Biochemist: Which surface does this nanobody cover on the probable GTP-binding protein EngB from Archaeoglobus fulgidus?

The target is: MKVKEVIFAGRSNVGKSTLFSALFKFEVRKGKKPGTTIRPNSFQVGSVIFTDLPGFGYVSGYSRNFSERVKDFVVEYIETNARRIVASVEVIDASSFLEIAERWEKRGYIPVEIEMFEFLNDVTPRVFLAANKMDKVDDITNLNKIAEMLGMQPPWEKWRHVIYPVCAKKGEVSALKRDLKQYLLSLNLRDAAKAFR

The starting nanobody is: EVQLVESGGGLVQPGGSLRLSCAASGFKNDDYIMSWVRQAPGKGLEWVADIRPNGDHTYYVDSVKGRFTISRDNAKKSLYLQMNSLRAEDTAVYYCARIGYSVKDGNPYPHRGQGTLVTVSS

Predicted structure:
Amino acid sequence: MKVKEVIFAGRSNVGKSTLFSALFKFEVRKGKKPGTTIRPNSFQVGSVIFTDLPGFGYVSGYSRNFSERVKDFVVEYIETNARRIVASVEVIDASSFLEIAERWEKRGYIPVEIEMFEFLNDVTPRVFLAANKMDKVDDITNLNKIAEMLGMQPPWEKWRHVIYPVCAKKGEVSALKRDLKQYLLSLNLRDAAKAFR
Amino acid sequence: EVQLVESGGGLVQPGGSLRLSCAASGFKNDDYIMSWVRQAPGKGLEWVADIRPNGDHTYYVDSVKGRFTISRDNAKKSLYLQMNSLRAEDTAVYYCARIGYSVKDGNPYPHRGQGTLVTVSS
């Protein structure tokens, strides 16, 4: 049986590694200071590799050149391994995404989270969007604006197979965990189900 | 080949009830989220309800909460929508849909049937 892969992508500081730890019994190392080797961090359970890709985008204390090299690595990794990737999980910080995205759009830029979402939908067969840090979101209807910016017409609730409100630090990830596990079972990859907490 | 066939539409007075059925074939039903969507005359497609593959969770658009109940019977390859306390604004063609995972074109419903007309009129 060919090995399959689930990847986790997102910019630094969105809680991607914390989410990974909340979903799975196995830990991945977190990002480190400038000069850290750019590489994926993964583990295999049964026929499935679970990969936590390096965080992309601007991070205080890192050069722009380093941040671009991380983005280039992530894109190349996904393209190179596209045939085995059965799912991608993009992690965003739901508490800050709208403010940051509106600011960049007013300046004529596309936020990197939007570019990554479009890319993942182009090159992977199933995209889960983990809208993390929901404990810091005062109004859940903000998910309607997030959905709209990502090309998903409101109400966000009709996109519950794509948009997953989570709070990784509190372990509030049950809908994402359930659907990701069920998706793997639908692909006859049940030997990977034991990876989940 | 995916086939979805809706039935049970008709004319009903405000306050009345209807039960829609959908025969779903050509795929393993318990692998997929199923939905009801509707299109009122001259309007776009509106999401009505979702049900998870095993039926353990259901979700509704706010305008139908408490009045409509989505259900499924995977052994019979069937999806249902019980519609109670019908209002004039519920008048639409109702479609049974299987959720697609692609978000391109903003269309989560690449597989849907021909629809069944529900008319709510005095």
């Amino acid at each position: 049986m060919k090995v399959k892969e689930v990847i986790f992508a997102g910019r630094s500081n969105v809680g991607k590694s914390t989410l990974f730890s909340a979903l799975f019994k196995f830990e991945v190392r977190k990002g480190k200071k400038p000069g850290t080797t750019i590489r994926p961090n993964s583990f295999q359970v049964g026929s499935v590799i679970f990969t936590d890709l390096p965080g992309f985008g601007y991070v205080s204390g890192y050069s722009r050149n380093f941040s671009e090299r991380v983005k280039d690595f992530v894109v190349e990794y996904i393209e190179t391994n596209a045939r085995r990737i059965v799912a991608s999980v993009e992690v965003i910080d739901a508490s800050s995404f709208l403010e940051i995205a509106e600011r960049w759009e007013k300046r004529g830029y596309i936020p990197v989270e939007i570019e990554m979402f479009e890319f993942l939908n182009d090159v992977t067969p199933r995209v889960f969007l983990a809208a993390n840090k929901m404990d810091k979101v005062d109004d859940i209807t903000n998910l309607n604006k997030i959905a709209e910016m990502l090309g998903m017409q409101p109400p966000w609730e009709k996109w519950r197979h794509v948009i997953y409100p989570v709070c990784a630090k509190k372990g509030e990830v049950s809908a994402l965990k359930r659907d990701l596990k069920q998706y793997l079972l639908s692909l006859n990859l049940r030997d990977a189900a034991k990876a989940f907490r | 080949e995916v086939q979805l066939v809706e039935s049970g539409g008709g004319l009903v007075q405000p306050g009345g009830s209807l039960r829609l059925s959908c025969a779903a074939s050509g795929f393993k039903n318990d692998d997929y989220i199923m939905s009801w969507v509707r299109q009122a005359p001259g309007k776009g497609l509106e999401w009505v309800a979702d049900i998870r593959p095993n039926g353990d969770h259901t979700y509704y658009v706010d305008s139908v909460k408490g009045r409509f109940t989505i259900s499924r019977d995977n052994a019979k390859k069937s999806l249902y929508l019980q519609m109670n306390s019908l209002r004039a604004e519920d008048t639409a063609v109702y479609y049974c849909a299987r959720i697609g995972y692609s978000v391109k074109d903003g269309n989560p419903y690449p597989h849907r049937g021909q629809g069944t007309l529900v008319t709510v009129s005095s």

Structural biologist: It covers a patch of helices, loops and strands, where charged side chains mix with hydrophobic ones such as Phe117, Met152 and Trp159. All the structures and outcomes here come from computation, not measurement. Residues are numbered sequentially along each chain, without an antibody scheme.

Biochemist: The first round pairs K104H and N107I in CDR3. Lys104 forms a salt bridge with EngB's Asp122, and Asn107 grazes its Trp159. What happens?

Structural biologist: The pair is predicted to impair binding severely, leaving no reliable pose. Losing the positive charge may matter, but this round cannot separate the mutations.

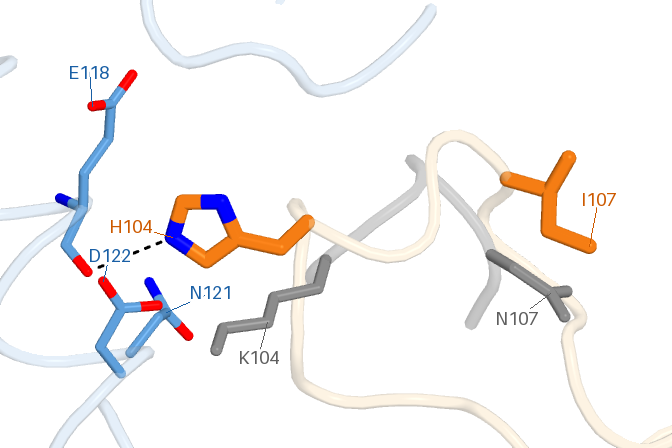
K104H and N107I with target Glu118, Asn121 and Asp122, showing old side chains in gray, new ones in orange and target residues in blue. In every panel, a dashed line is a polar contact in that particular model; the text counts only contacts that most of the models share.

Biochemist: What about H57F with Y101R? His57 in CDR2 hydrogen-bonds to target Arg178, while Tyr101 in CDR3 rests against target Arg126 and Tyr183.

Structural biologist: Predicted binding is greatly impaired, and the nanobody's placement becomes uncertain. Phenylalanine cannot make that hydrogen bond, and arginine would bring like charge toward Arg126; either could contribute.

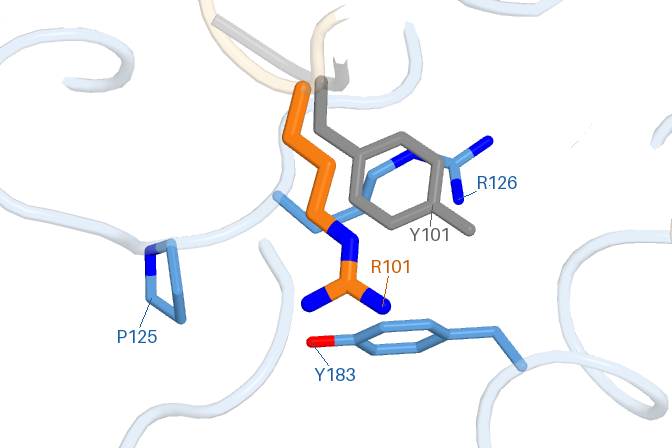
Y101R with target Pro125, Arg126 and Tyr183.

Biochemist: And D30S, where CDR1's Asp30 just brushes target Gln182?

Structural biologist: It is predicted to improve binding, so this becomes the working design. Serine touches Gln182 just as lightly, and the contacts don't explain the gain.

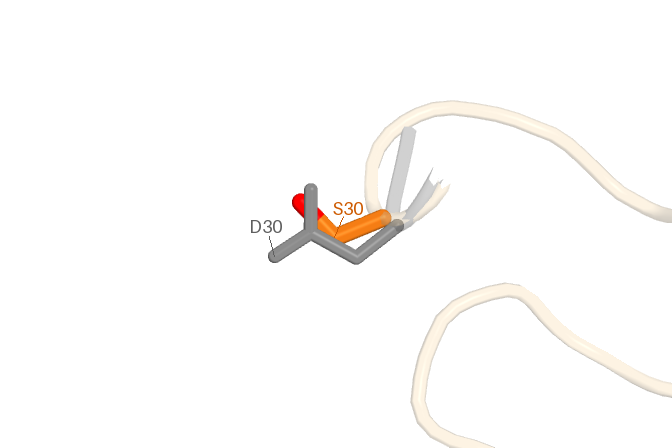
D30S, with no target residue near enough to draw.

Biochemist: Tyr59 in CDR2 lies against target Arg160. How does Y59W compare with the working design?

Structural biologist: The prediction is strongly impaired binding, with no dependable pose. The larger indole may not fit where the tyrosine sits.

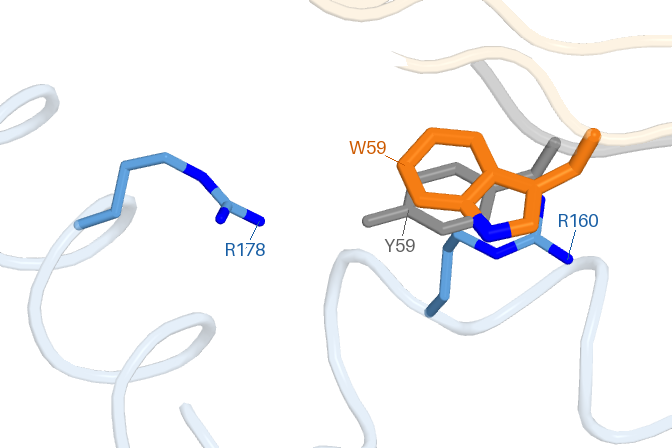
Y59W beside target Arg160 and Arg178.

Biochemist: Asp31 in CDR1 contacts target Ser186. What does D31N do?

Structural biologist: It is predicted to impair binding sharply, and no clear pose emerges. Asparagine keeps the size, so charge may matter, though the serine contact doesn't explain why.

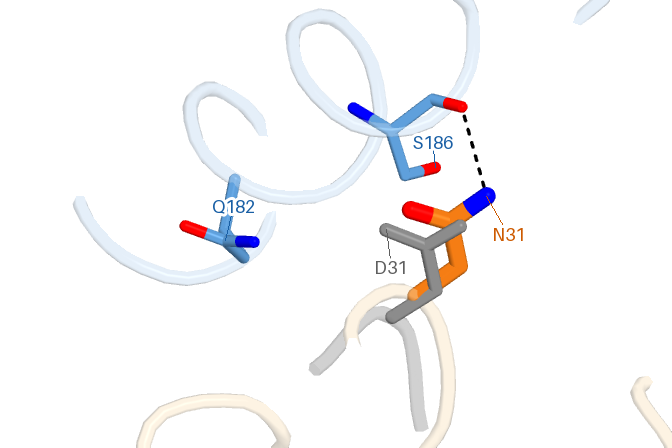
D31N with target Gln182 and Ser186.

Biochemist: Y101F removes the hydroxyl from the ring lying against target Arg126 and Tyr183. What follows?

Structural biologist: Modelled binding is badly impaired, with no trustworthy pose. That suggests the hydroxyl matters, although no hydrogen bond to EngB is evident for it.

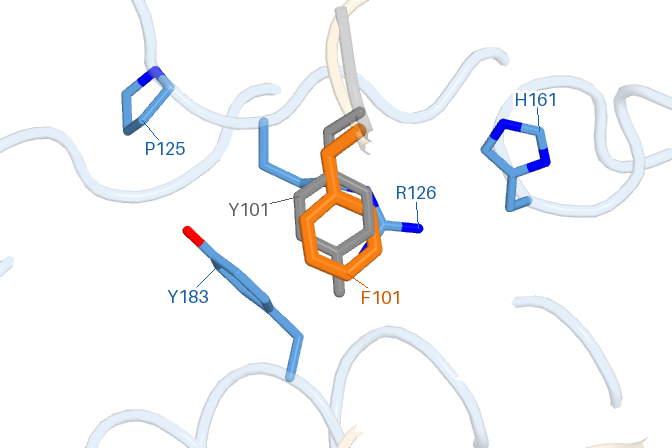
Y101F among target Pro125, Arg126, His161 and Tyr183.

Biochemist: And Y101L, replacing that same ring with a branched aliphatic side chain?

Structural biologist: This too is predicted to impair binding greatly and leaves the placement unresolved. Hydrophobicity alone seems insufficient beside Arg126 and Tyr183.

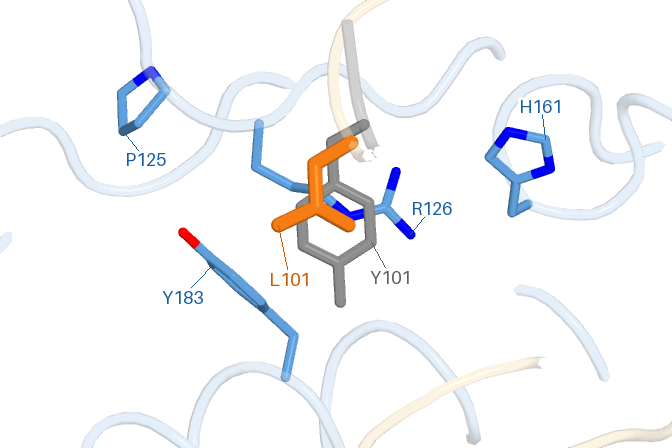
Y101L among target Pro125, Arg126, His161 and Tyr183.

Biochemist: Tyr109 in CDR3 makes glancing contact with target Lys158. How does Y109E fare?

Structural biologist: Expect heavily impaired binding. There is no reliable pose to show a salt bridge, and such a small contact explains little. Perhaps the tyrosine supports the loop's shape.

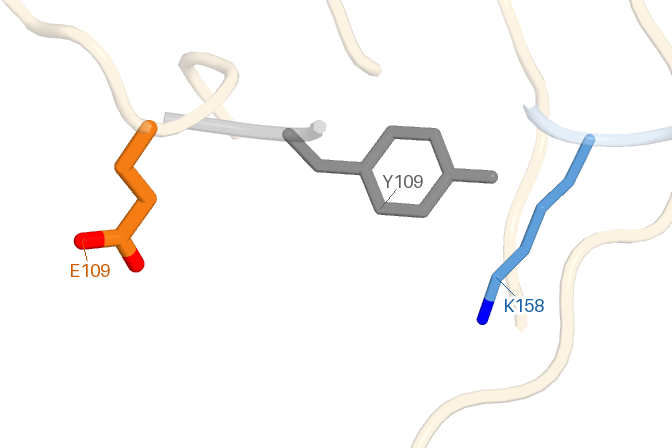
Y109E near target Lys158, with the variant laid onto the earlier design's pose.

Biochemist: What about I99T, where CDR3's Ile99 leans on target His161?

Structural biologist: A large impairment is predicted, with the binding mode uncertain. Smaller, more polar threonine probably covers the histidine ring less well.

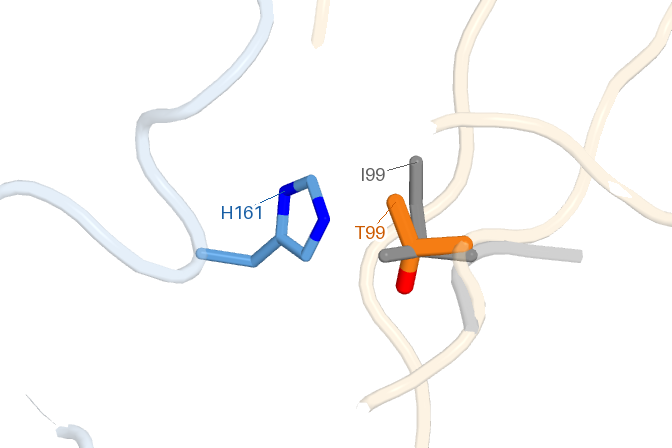
I99T beside target His161.

Biochemist: In the working design, Lys104 only skims target Asp122. What does K104H do alone?

Structural biologist: It is predicted to impair binding severely. Histidine sits against target Asn121 and Asp122 and hydrogen-bonds to the latter, but it is mostly neutral, so those contacts may not replace lysine's electrostatic attraction.

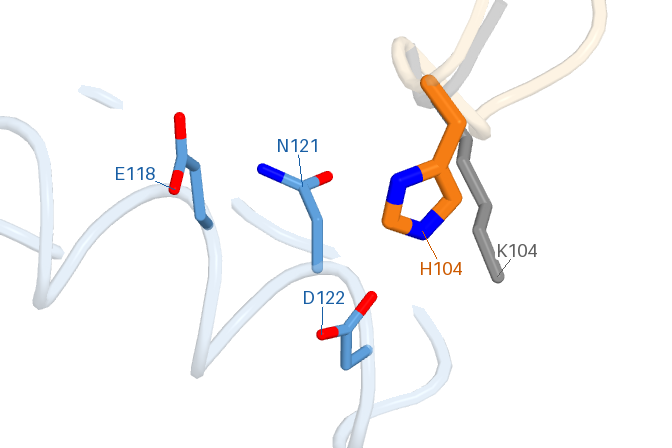
K104H with target Glu118, Asn121 and Asp122.

Biochemist: This round combines S30Y and N54D. Ser30 brushes target Gln182, and Asn54 in CDR2 has no persistent contact. What is the result?

Structural biologist: Together they improve predicted binding, and both enter the working design. Tyr30 has no lasting target contact, Asp54 lightly touches target Arg178 and Gln182, and the nanobody's Arg52 now nestles against target Asp179. An acid near Arg178 could help, but neither mutation can be credited alone.

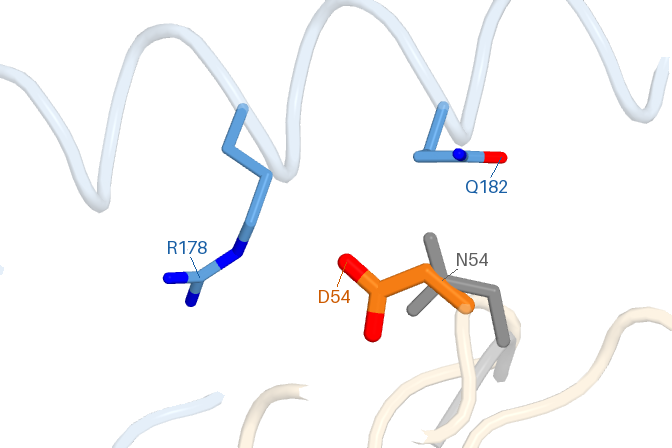
N54D with target Arg178 and Gln182.

Biochemist: And G106F with N107Y? Both original CDR3 residues graze target Trp159, and Gly106 also grazes target Gly151.

Structural biologist: Binding is predicted to be greatly impaired. Both new rings lie against Trp159, and Phe106 reaches target His161, but the nanobody's Pro108 loses its packing against Trp159. The added bulk, or the loss of glycine's flexibility, may distort the loop.

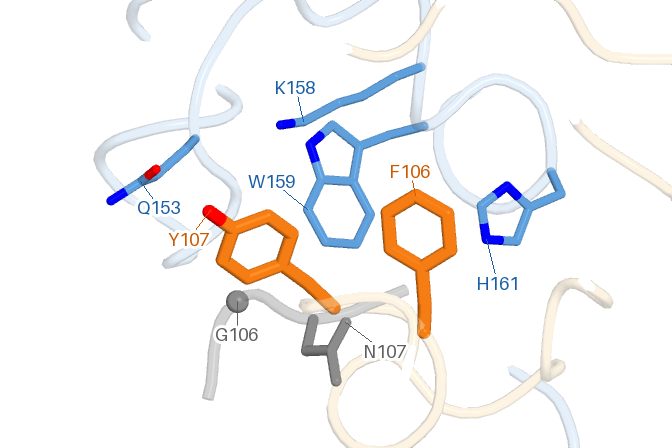
G106F and N107Y with target Gln153, Lys158, Trp159 and His161, the old binder laid onto the new pose.

Biochemist: Lys28 in CDR1 has no stable contact with EngB. What does K28T change?

Structural biologist: Predicted binding is essentially unchanged, so Lys28 stays. Threonine doesn't engage the target either, which may explain the indifference.

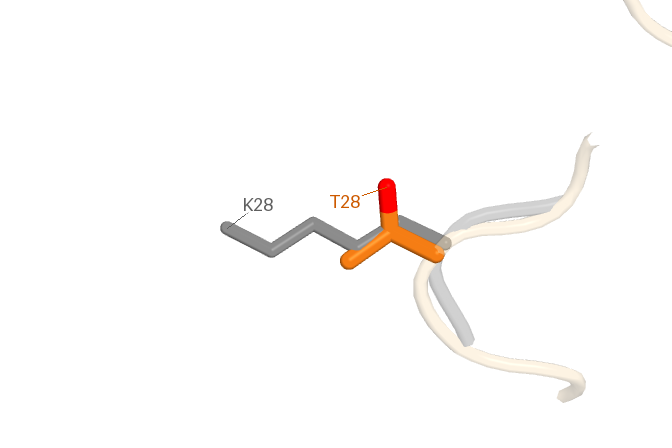
K28T, with no target residue close enough to show.

Biochemist: Its neighbour Asn29 also lacks a steady partner on EngB. What about N29F?

Structural biologist: That is predicted to improve binding, and it joins the working design. Phe29 makes no consistent target contact, so the interface offers no explanation. It might help organize CDR1, but that is conjecture.

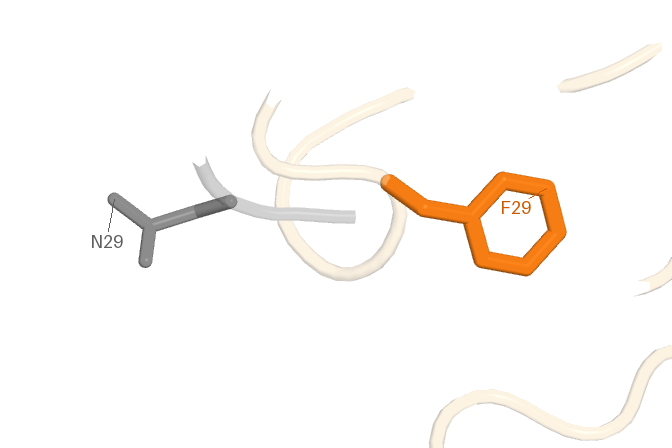
N29F, with the old binder laid onto the new pose and no target residue near enough to draw.

Biochemist: Arg52 in CDR2 packs and forms a salt bridge with target Asp179, hydrogen-bonds to the backbone of target Arg160, and sits near the like charge of target Arg178. How does R52H do?

Structural biologist: It impairs computed binding. Histidine hydrogen-bonds to Asp179, and the nanobody's Pro108 gains contact with target Lys158, but these apparently cannot make up for the lost salt bridge and backbone bond.

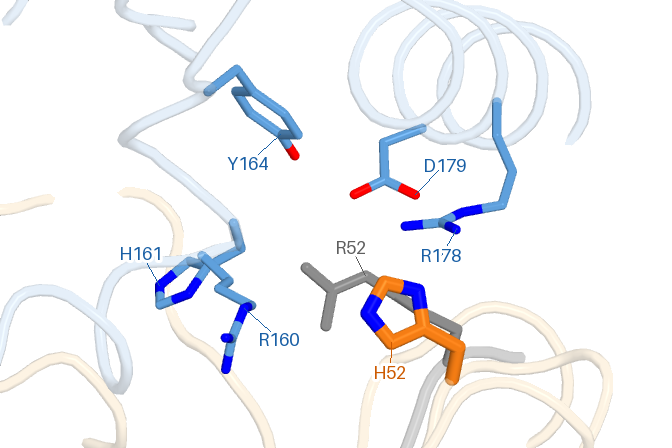
R52H with target Arg160, His161, Tyr164, Arg178 and Asp179.

Biochemist: And R52Y, replacing that same link to Asp179 and Arg160?

Structural biologist: Here the predicted impairment is large. Tyrosine lies against Arg178 and Asp179 and hydrogen-bonds to Asp179, while the nanobody's Tyr59 loses a hydrogen bond to Arg178. Both replacements suggest that this site needs arginine's charge and reach.

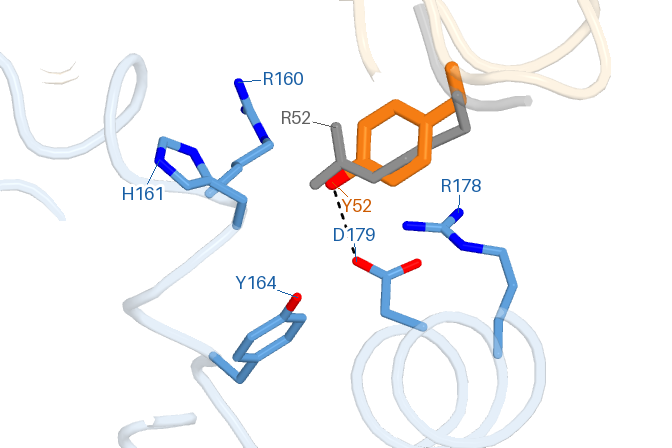
R52Y with target Arg160, His161, Tyr164, Arg178 and Asp179.

Biochemist: Tyr101 still rests on target Arg126 and Tyr183. What happens with Y101Q?

Structural biologist: It is predicted to impair binding. Glutamine keeps the Arg126 contact but loses Tyr183, and the salt bridge from the nanobody's Lys104 to target Asp122 disappears. Taken with phenylalanine and leucine, this suggests that the position needs both a ring and a polar tip.

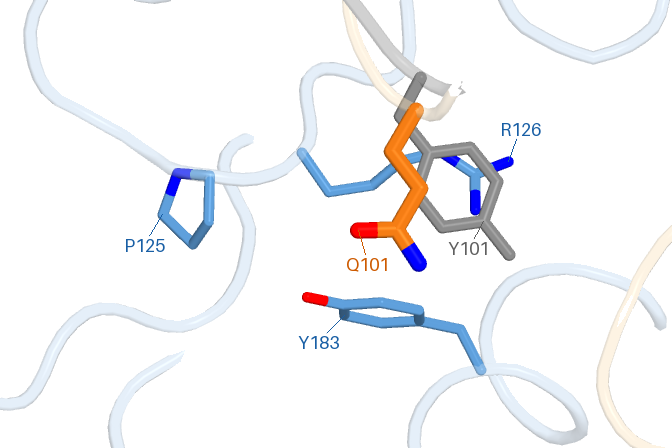
Y101Q with target Pro125, Arg126 and Tyr183.

Biochemist: Which design is best overall?

Structural biologist: The one carrying N29F, D30Y and N54D relative to the start. It is predicted to improve binding greatly, and its interface is modelled with confidence.

Its sequence is: EVQLVESGGGLVQPGGSLRLSCAASGFKFYDYIMSWVRQAPGKGLEWVADIRPDGDHTYYVDSVKGRFTISRDNAKKSLYLQMNSLRAEDTAVYYCARIGYSVKDGNPYPHRGQGTLVTVSS

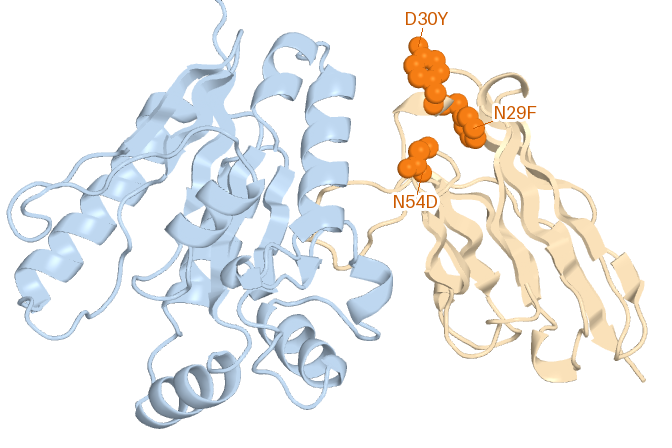
The whole final complex, with EngB pale blue, the nanobody pale orange and side chains that differ from the start as orange spheres.

Biochemist: So what does this target want from a binder?

Structural biologist: The predictions favor long, positive side chains facing its acids: Arg52 at target Asp179 and Lys104 at target Asp122. They favor tyrosine at 101 against target Arg126 and Tyr183, tyrosine at 59 by target Arg160 and Arg178, hydrophobic Ile99 on target His161, and Asp31 by target Ser186.

The nanobody's Val103 sits among target Phe117, Met152, Trp159 and Val162, and its framework Trp47 lies on target Glu157 and Lys158, though neither is varied here. Its His57 hydrogen-bonds to target Arg178 but is never changed alone.

The predictions argue against neutralizing positions 31, 52 or 104, enlarging Tyr59, making Tyr109 acidic, or putting rings at both 106 and 107. They favor keeping the main contacts and adjusting the margins, with phenylalanine at 29 and the pairing of tyrosine at 30 with aspartate at 54.